Researcher: The target is a restriction endonuclease from Novacetimonas, possibly just one domain, and the binder is a nanobody.

Target sequence: MGEKRKQTSSKTEVHNEPAIEVKSNKVTLTVLNDTIRKKESVGAELIAIVSTQGFTKPAREEAKKRNISVAVIPEAVIIEHRKDREKDKK

Starting nanobody: QVQLVESGGGLVQPGGSLRLSCVASGFISRFDIINWFRQAPGKEREFVAGVNIFGDMTYYADSVKGRFTVSRDDAKNTVYLQMNSLKPEDTGVYYCKRTDIISGDFLWGQGTQVTVSS

The predicted pose of the binder on its target:
């Protein structure tokens, strides 16, 4: 994971940072595992994953095994949030 | 622009208590998470406690469970860290971090020093 746009310093080292990830697609086992790997590569632990399209059965089972919380939220809520944040860029 | 300001740090004897505040100057949405971290000299910055975006559920590092409590006052855009039964190993600079989980953007506060010493 590279630097975030609101921080100009080099990658900040943190230990055991919990992470929550939001996906705008259906979460399959492959998507879940890739997400876990990505967070681990930056020193974070995935504790929750949220989807607008839901989860396959294998993905739900793996999340449960790993104690990762899952949730589904309406896409309209995400779209409205993005609009609000676009207004903040000015 | 959003900014985070921590306050409430200080010098306290072992067994004492402190309450830290993290005040956000901008809007905190349901997609913002606010976490507390700490960093002792010569060590990596580590997670301490945080607030879940979908409820009032909180998460704690094992080293602070039962001693530290996180709470949130949305009317004041403030997150608190109540620290009880403080130990010398709790010494460090405490930071709050705000992350927008939709965009991945984040920012850190400047930190507040906590020193637990006899």
């Amino acid at each position: 994971m590279g630097e975030k746009r609101k921080q100009t310093s080099s990658k900040t080292e943190v230990h055991n940072e919990p992470a929550i990830e939001v996906k705008s697609n259906k979460v399959t086992l492959t998507v879940l595992n890739d997400t876990i790997r990505k967070k681990e590569s930056v020193g974070a632990e995935l504790i929750a994953i949220v989807s607008t399209q839901g989860f396959t059965k294998p993905a739900r089972e793996e999340a449960k095994k790993r104690n990762i919380s899952v949730a589904v939220i309406p896409e309209a809520v995400i779209i409205e949030h993005r609009k609000d944040r676009e207004k903040d860029k000015k | 622009q959003v900014q985070l300001v921590e306050s409430g740090g200080g010098l306290v004897q072992p067994g004492g208590s402190l309450r830290l505040s993290c005040v956000a100057s901008g809007f905190i949405s349901r997609f913002d998470i606010i976490n507390w971290f700490r960093q002792a000299p010569g060590k990596e910055r580590e997670f301490v406690a945080g607030v879940n975006i979908f409820g009032d559920m909180t998460y704690y590092a094992d080293s602070v469970k039962g001693r530290f409590t996180v709470s949130r006052d949305d009317a004041k855009n403030t997150v608190y860290l109540q620290m009880n039964s403080l130990k010398p190993e709790d010494t460090g600079v405490y930071y709050c971090k705000r992350t927008d989980i939709i965009s991945g953007d984040f920012l850190w506060g400047q930190g507040t020093q906590v020193t637990v010493s006899s």

What does the site look like?

Modeller: It combines hydrophobic strand residues such as I20, V22 and V50, a loop carrying E13, V14 and E17, and a helical surface running from V77, I78 and H81 to the basic R82, R85 and K89. Numbering is sequential along each chain and follows no antibody scheme. All structures and outcomes here are predictions, with no experiment behind them.

Researcher: How does predicted affinity change with the binder mutations D100->E + G104->K?

Modeller: It holds steady, so the parent sequence, our best design so far, stays. In CDR3, E100 keeps the hydrogen bond to target H81 but loses the packing against it and the salt bridge to R85. K104 adds a salt bridge to target E21, though near the like-charged K39. Gains and losses may cancel.

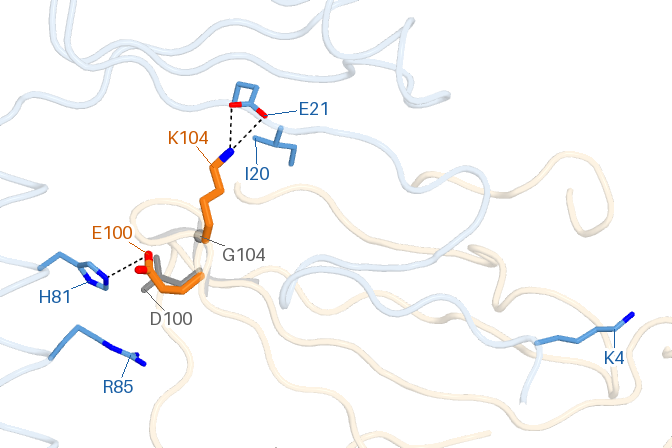
D100->E + G104->K with target K4, I20, E21, H81 and R85, showing old side chains in gray, new ones in orange and target residues in blue. Throughout, dashed lines are the polar contacts of just the one model drawn; the text counts only contacts that most of the models share.

Researcher: True or false: I33->M + D105->E would cost some binding.

Modeller: False; predicted binding improves, and this mutant becomes the parent sequence. In CDR1, M33 reaches target P18 and A19 as well as I20, which isoleucine already touched. In CDR3, E105 trades contact with target K6 for a salt bridge to K89. The binder shifts, losing two backbone hydrogen bonds to target H15. Longer side chains may suit both spots, but neither mutation can be credited alone.

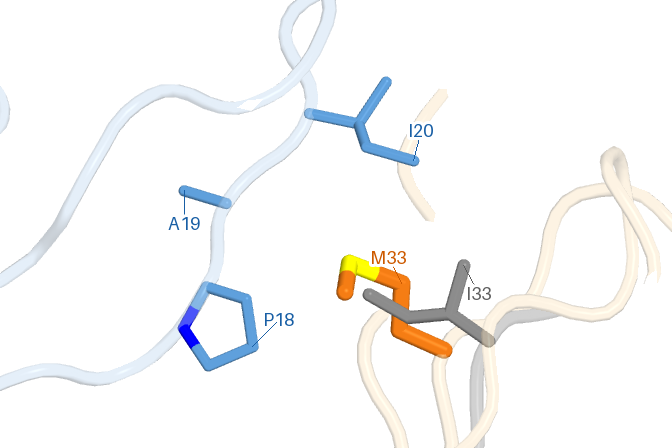
I33->M with target P18, A19 and I20.

Researcher: Does G26->I weaken binding?

Modeller: No, predicted binding looks unaffected, and the parent sequence stays. This CDR1 glycine only grazes target D88, and isoleucine only grazes R85 and D88, while binder F27 slips off D88. The position seems too peripheral for the added bulk to help.

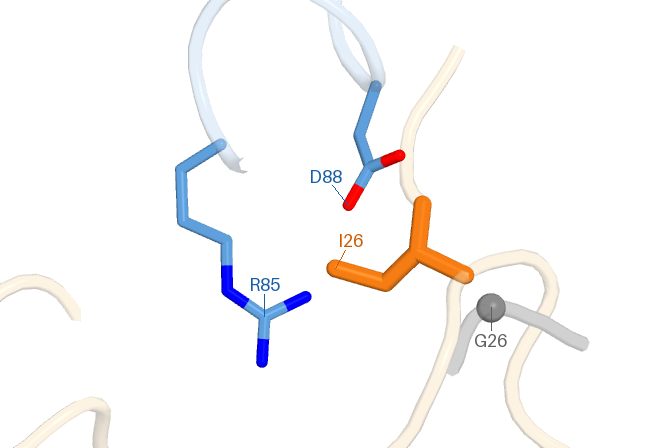
G26->I with target R85 and D88.

Researcher: True or false: relative to the parent sequence, F31->V would favor binding.

Modeller: False; it is predicted to disfavor binding and is dropped. The CDR1 phenylalanine lies against target I73, V77 and H81, whereas valine reaches only H81, and the binder resettles. A small side chain probably cannot cover this largely hydrophobic patch.

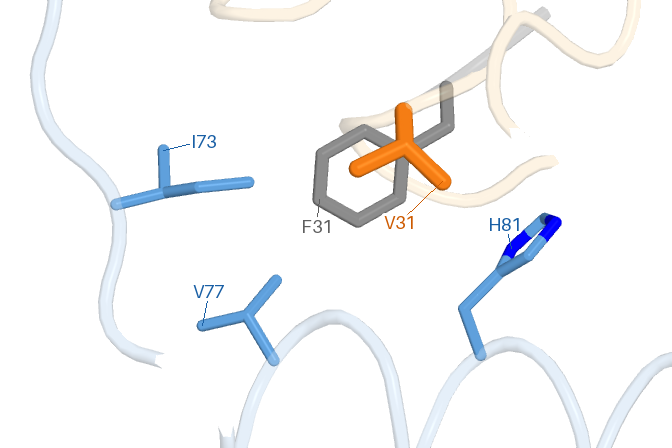
F31->V with target I73, V77 and H81.

Researcher: What happens to predicted affinity with F31->N + F106->Y?

Modeller: It falls sharply, so neither is kept. N31 retains target H81 but loses I73 and V77. In CDR3, where F106 had no stable partner, tyrosine meets target R5, K6 and Q7, with a backbone hydrogen bond to R5. Binder I102 also leaves target V22. The new contacts apparently cannot replace the lost hydrophobic packing.

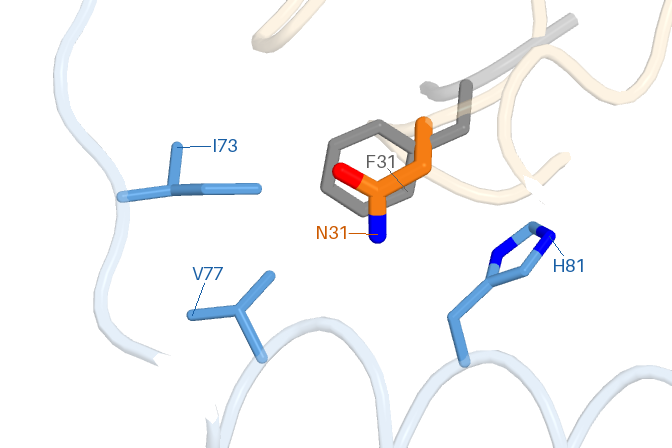
F31->N with target I73, V77 and H81.

Researcher: True or false: D32->V + M57->E would cost the binder some binding.

Modeller: True, the predicted loss is large, and the mutant is discarded. Valine removes the CDR1 charge that paired with target R85, while glutamate adds a charge at a CDR2 position with no consistent contact. This mutant cannot be placed reliably on the target, so there are no new contacts to explain the result.

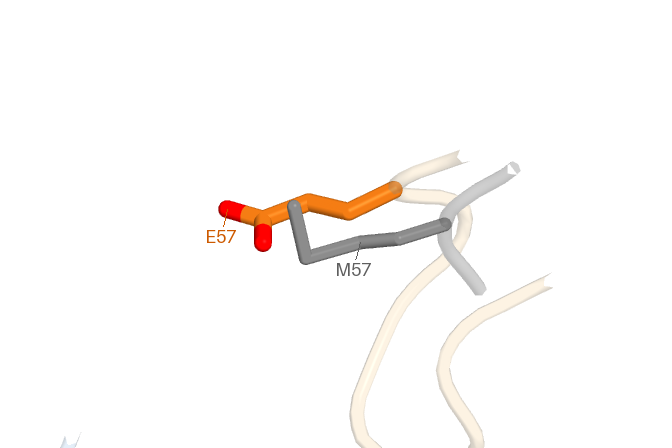
M57->E, with no target residue close enough to be drawn.

Researcher: Does F31->H + F106->Y weaken binding?

Modeller: Yes, greatly in the prediction, so the parent sequence stands. H31 keeps target V77 and H81 but misses I73. Y106 gains target K6 and Q7, while binder I102 again loses target V22. A smaller, polar ring may be a poor substitute at 31, though the tyrosine could share the blame.

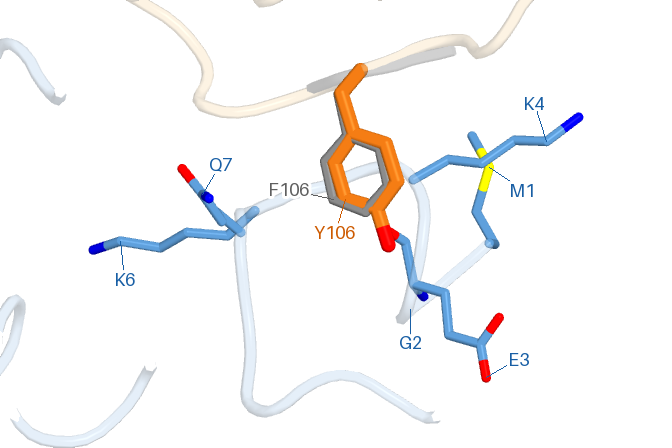
F106->Y with target residues including K4, K6 and Q7.

Researcher: True or false: D32->T + I102->T would favor binding over the parent sequence.

Modeller: False; modelled binding weakens, and both are dropped. T32 loses the salt bridge to target R85. In CDR3, I102 nestles among target V22, I78, H81 and R82, but threonine touches only H81. Losing either the charge pair or the hydrophobic packing could account for it.

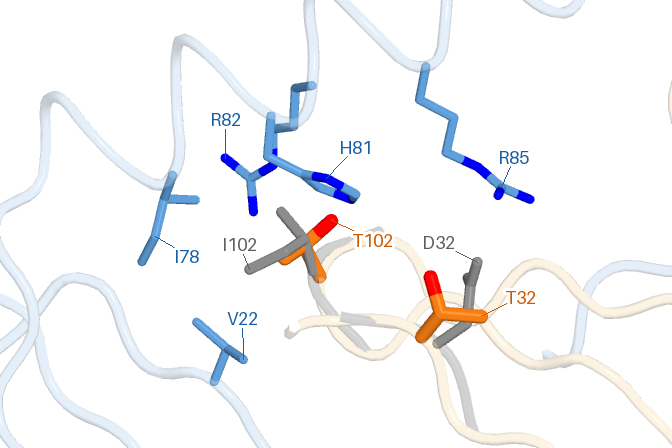
D32->T + I102->T with target V22, I78, H81, R82 and R85.

Researcher: Describe the change in predicted affinity from G55->L + S103->T.

Modeller: It rises, and both join the parent sequence. Neither position had a lasting contact before. Now L55 in CDR2 rests on target I20, while T103 in CDR3 brushes K6, H81, R82 and R85. As the pose adjusts, binder I102 gains a backbone hydrogen bond to target R82, and binder F106 meets target R5 and K6. Covering more hydrophobic surface plausibly helps, but the two mutations' effects cannot be separated.

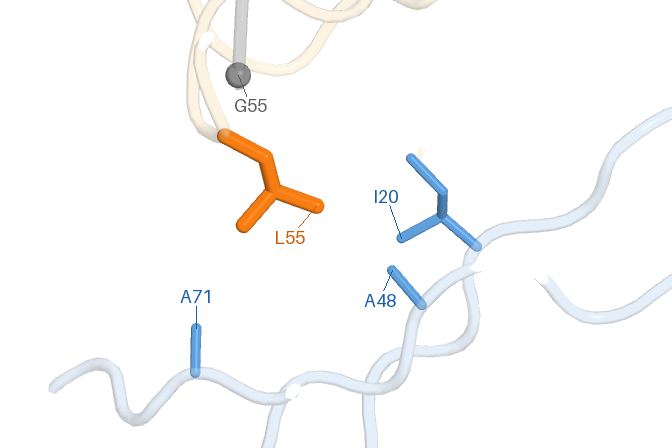
G55->L with target I20, A48 and A71.

Researcher: True or false: T99->K would sacrifice some binding.

Modeller: False; it gains predicted binding and is carried forward. This CDR3 threonine hardly reached target Q7 and E17, whereas lysine forms a salt bridge with E13. A long, positive side chain seems to suit that acidic loop, outweighing the contacts that binder F106 and L107 lose near the target's N-terminus.

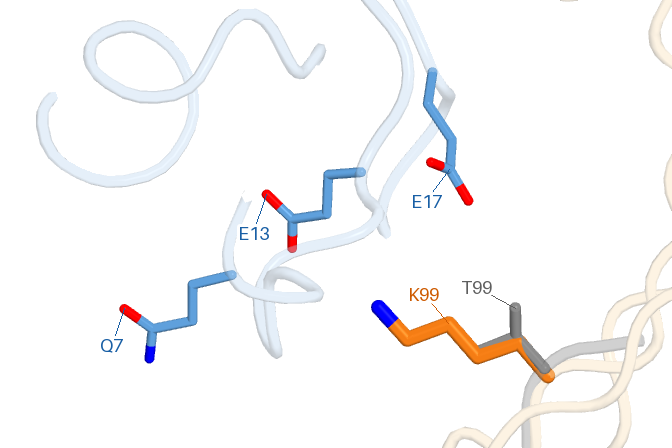
T99->K with target Q7, E13 and E17.

Researcher: Does M57->S + R98->E weaken binding?

Modeller: Yes, it is predicted to, so neither is kept. In the current parent sequence M57 lies against target I47 and S69, and serine loses both. E98 removes a CDR3 positive charge near target R85, which sounds helpful. However, the binder shifts, and although its E105 picks up R85, its D32 and K99 lose their salt bridges. Lost packing and rearranged charge pairs may both matter.

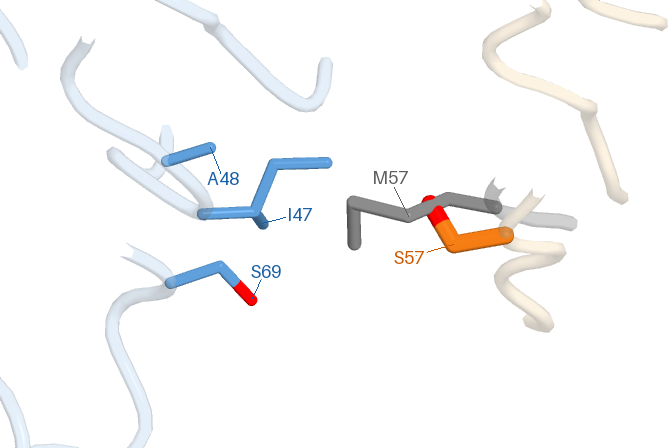
M57->S with target I47, A48 and S69.

Researcher: True or false: F54->V + D100->N would improve on the parent sequence.

Modeller: False; computed binding is much weaker, and the mutant is set aside. F54 in CDR2 spans target V50, A71 and I73, while valine touches only I73. N100 keeps its hydrogen bond to target H81 but loses the packing there and the R85 salt bridge. The earlier E100 mutant lost those too without a net cost, which hints at position 54, although K104 may have compensated then.

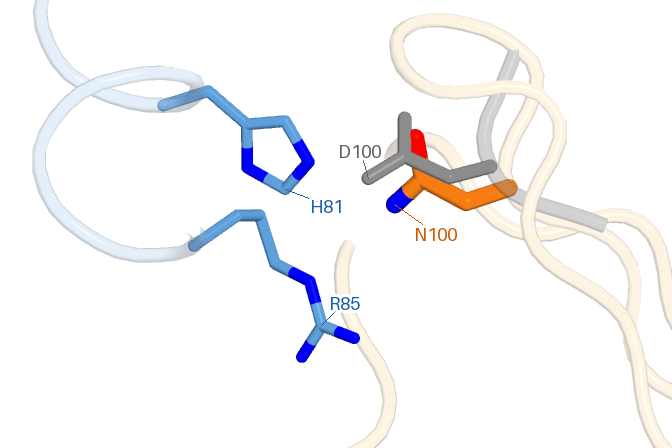
D100->N with target H81 and R85.

Researcher: How does predicted affinity respond to I34->M + E105->D?

Modeller: It stays about level, and the parent sequence is unchanged. Position 34 in CDR1 makes no regular contact either way, and D105 still pairs with target K89. In this setting, either acid seems to serve.

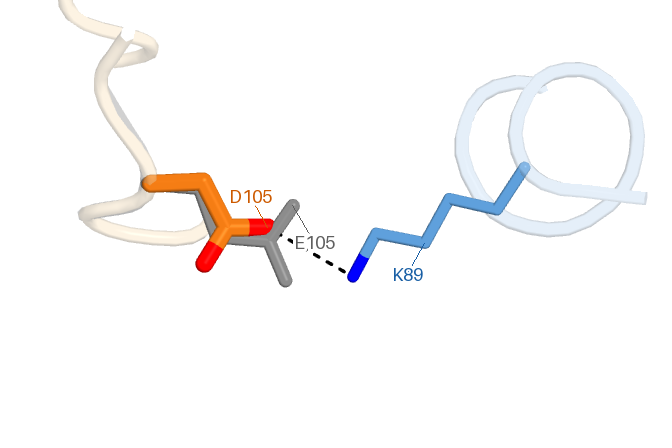
E105->D with target K89.

Researcher: True or false: F54->W + Y59->F would cost some binding.

Modeller: True, predicted binding drops, so both are left out. W54 keeps target V50 and I73 but loses A71, perhaps because the larger ring fits less well. F59, also in CDR2, touches target P18 and I47 as tyrosine did. These contacts do not settle which mutation is responsible.

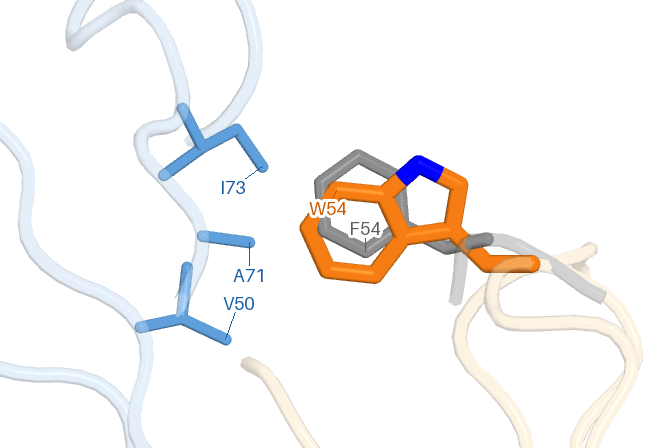
F54->W with target V50, A71 and I73.

Researcher: Does I102->P weaken binding?

Modeller: Yes, the predicted loss is large, and isoleucine stays. Proline keeps target I78, H81 and the backbone hydrogen bond to R82, but no longer packs against V22 or R82. Isoleucine probably matters because it bridges strand and helix, and proline may also strain CDR3.

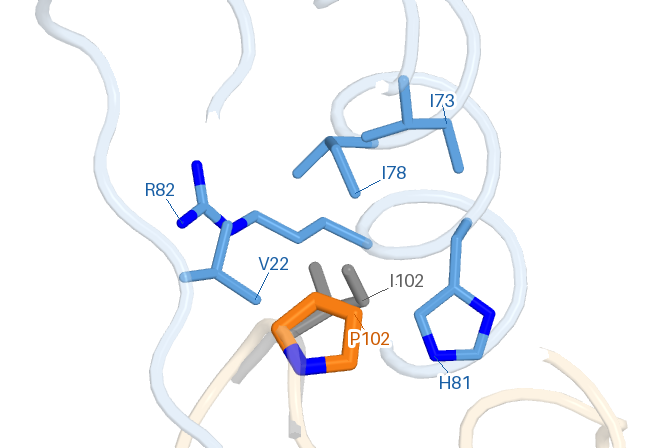
I102->P with target V22, I73, I78, H81 and R82.

Researcher: True or false: Y59->F alone would favor binding.

Modeller: False; it is expected to disfavor binding, so tyrosine stays. Phenylalanine keeps target I47 but here loses P18. The hydroxyl seems useful, though no hydrogen bond to the target explains why. This mutation could also account for the earlier decline alongside F54->W, leaving tryptophan's own effect uncertain.

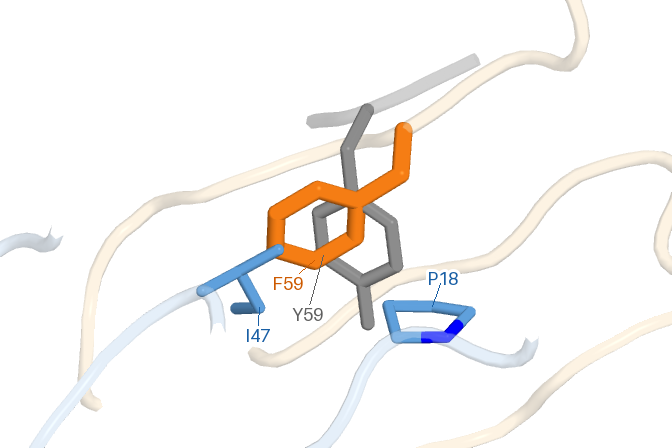
Y59->F with target P18 and I47.

Researcher: Which design comes out best overall?

Modeller: The one carrying I33->M + G55->L + T99->K + S103->T + D105->E. Its predicted binding is far better than the starting nanobody's, and its interface is modelled with confidence.

Final sequence: QVQLVESGGGLVQPGGSLRLSCVASGFISRFDMINWFRQAPGKEREFVAGVNIFLDMTYYADSVKGRFTVSRDDAKNTVYLQMNSLKPEDTGVYYCKRKDIITGEFLWGQGTQVTVSS

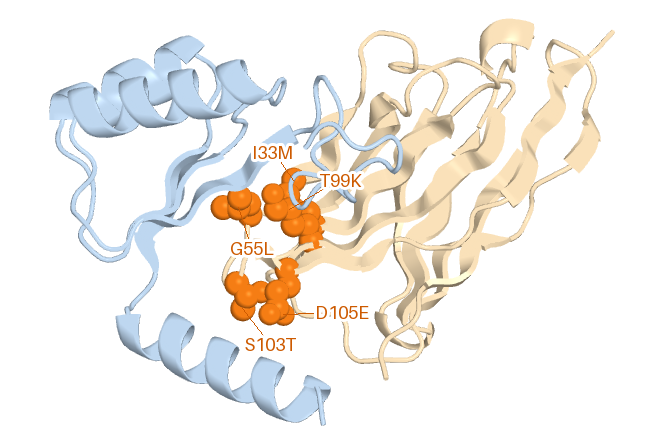
The whole final complex, with the target in pale blue, the binder in pale orange and side chains that differ from the start as orange spheres.

Researcher: What does this target want from a binder?

Modeller: The predictions favor a hydrophobic center flanked by complementary charges. Single mutations give the clearest support for four binder positions: a large nonpolar ring at 31 over target I73, V77 and H81; isoleucine at 102 between target V22 and the helix; tyrosine at 59 against target P18 and I47; and lysine at 99 facing target E13.

Paired mutations suggest, less firmly, sizeable hydrophobic side chains at binder 33, 54, 55 and 57 across the target's strands, and acids at binder 32 and 100 for target R85 and at 105 for target K89. Binder F37, F47, K97, I101 and W108 also line the interface but are untested.

The predictions argue against shrinking 31 or 102, putting proline at 102, or removing the hydroxyl at 59. Mutants that neutralize the acids at 32 or 100 also fare poorly, though always alongside another mutation. Extra contacts with the target's N-terminus do not appear to make up for lost packing at the center.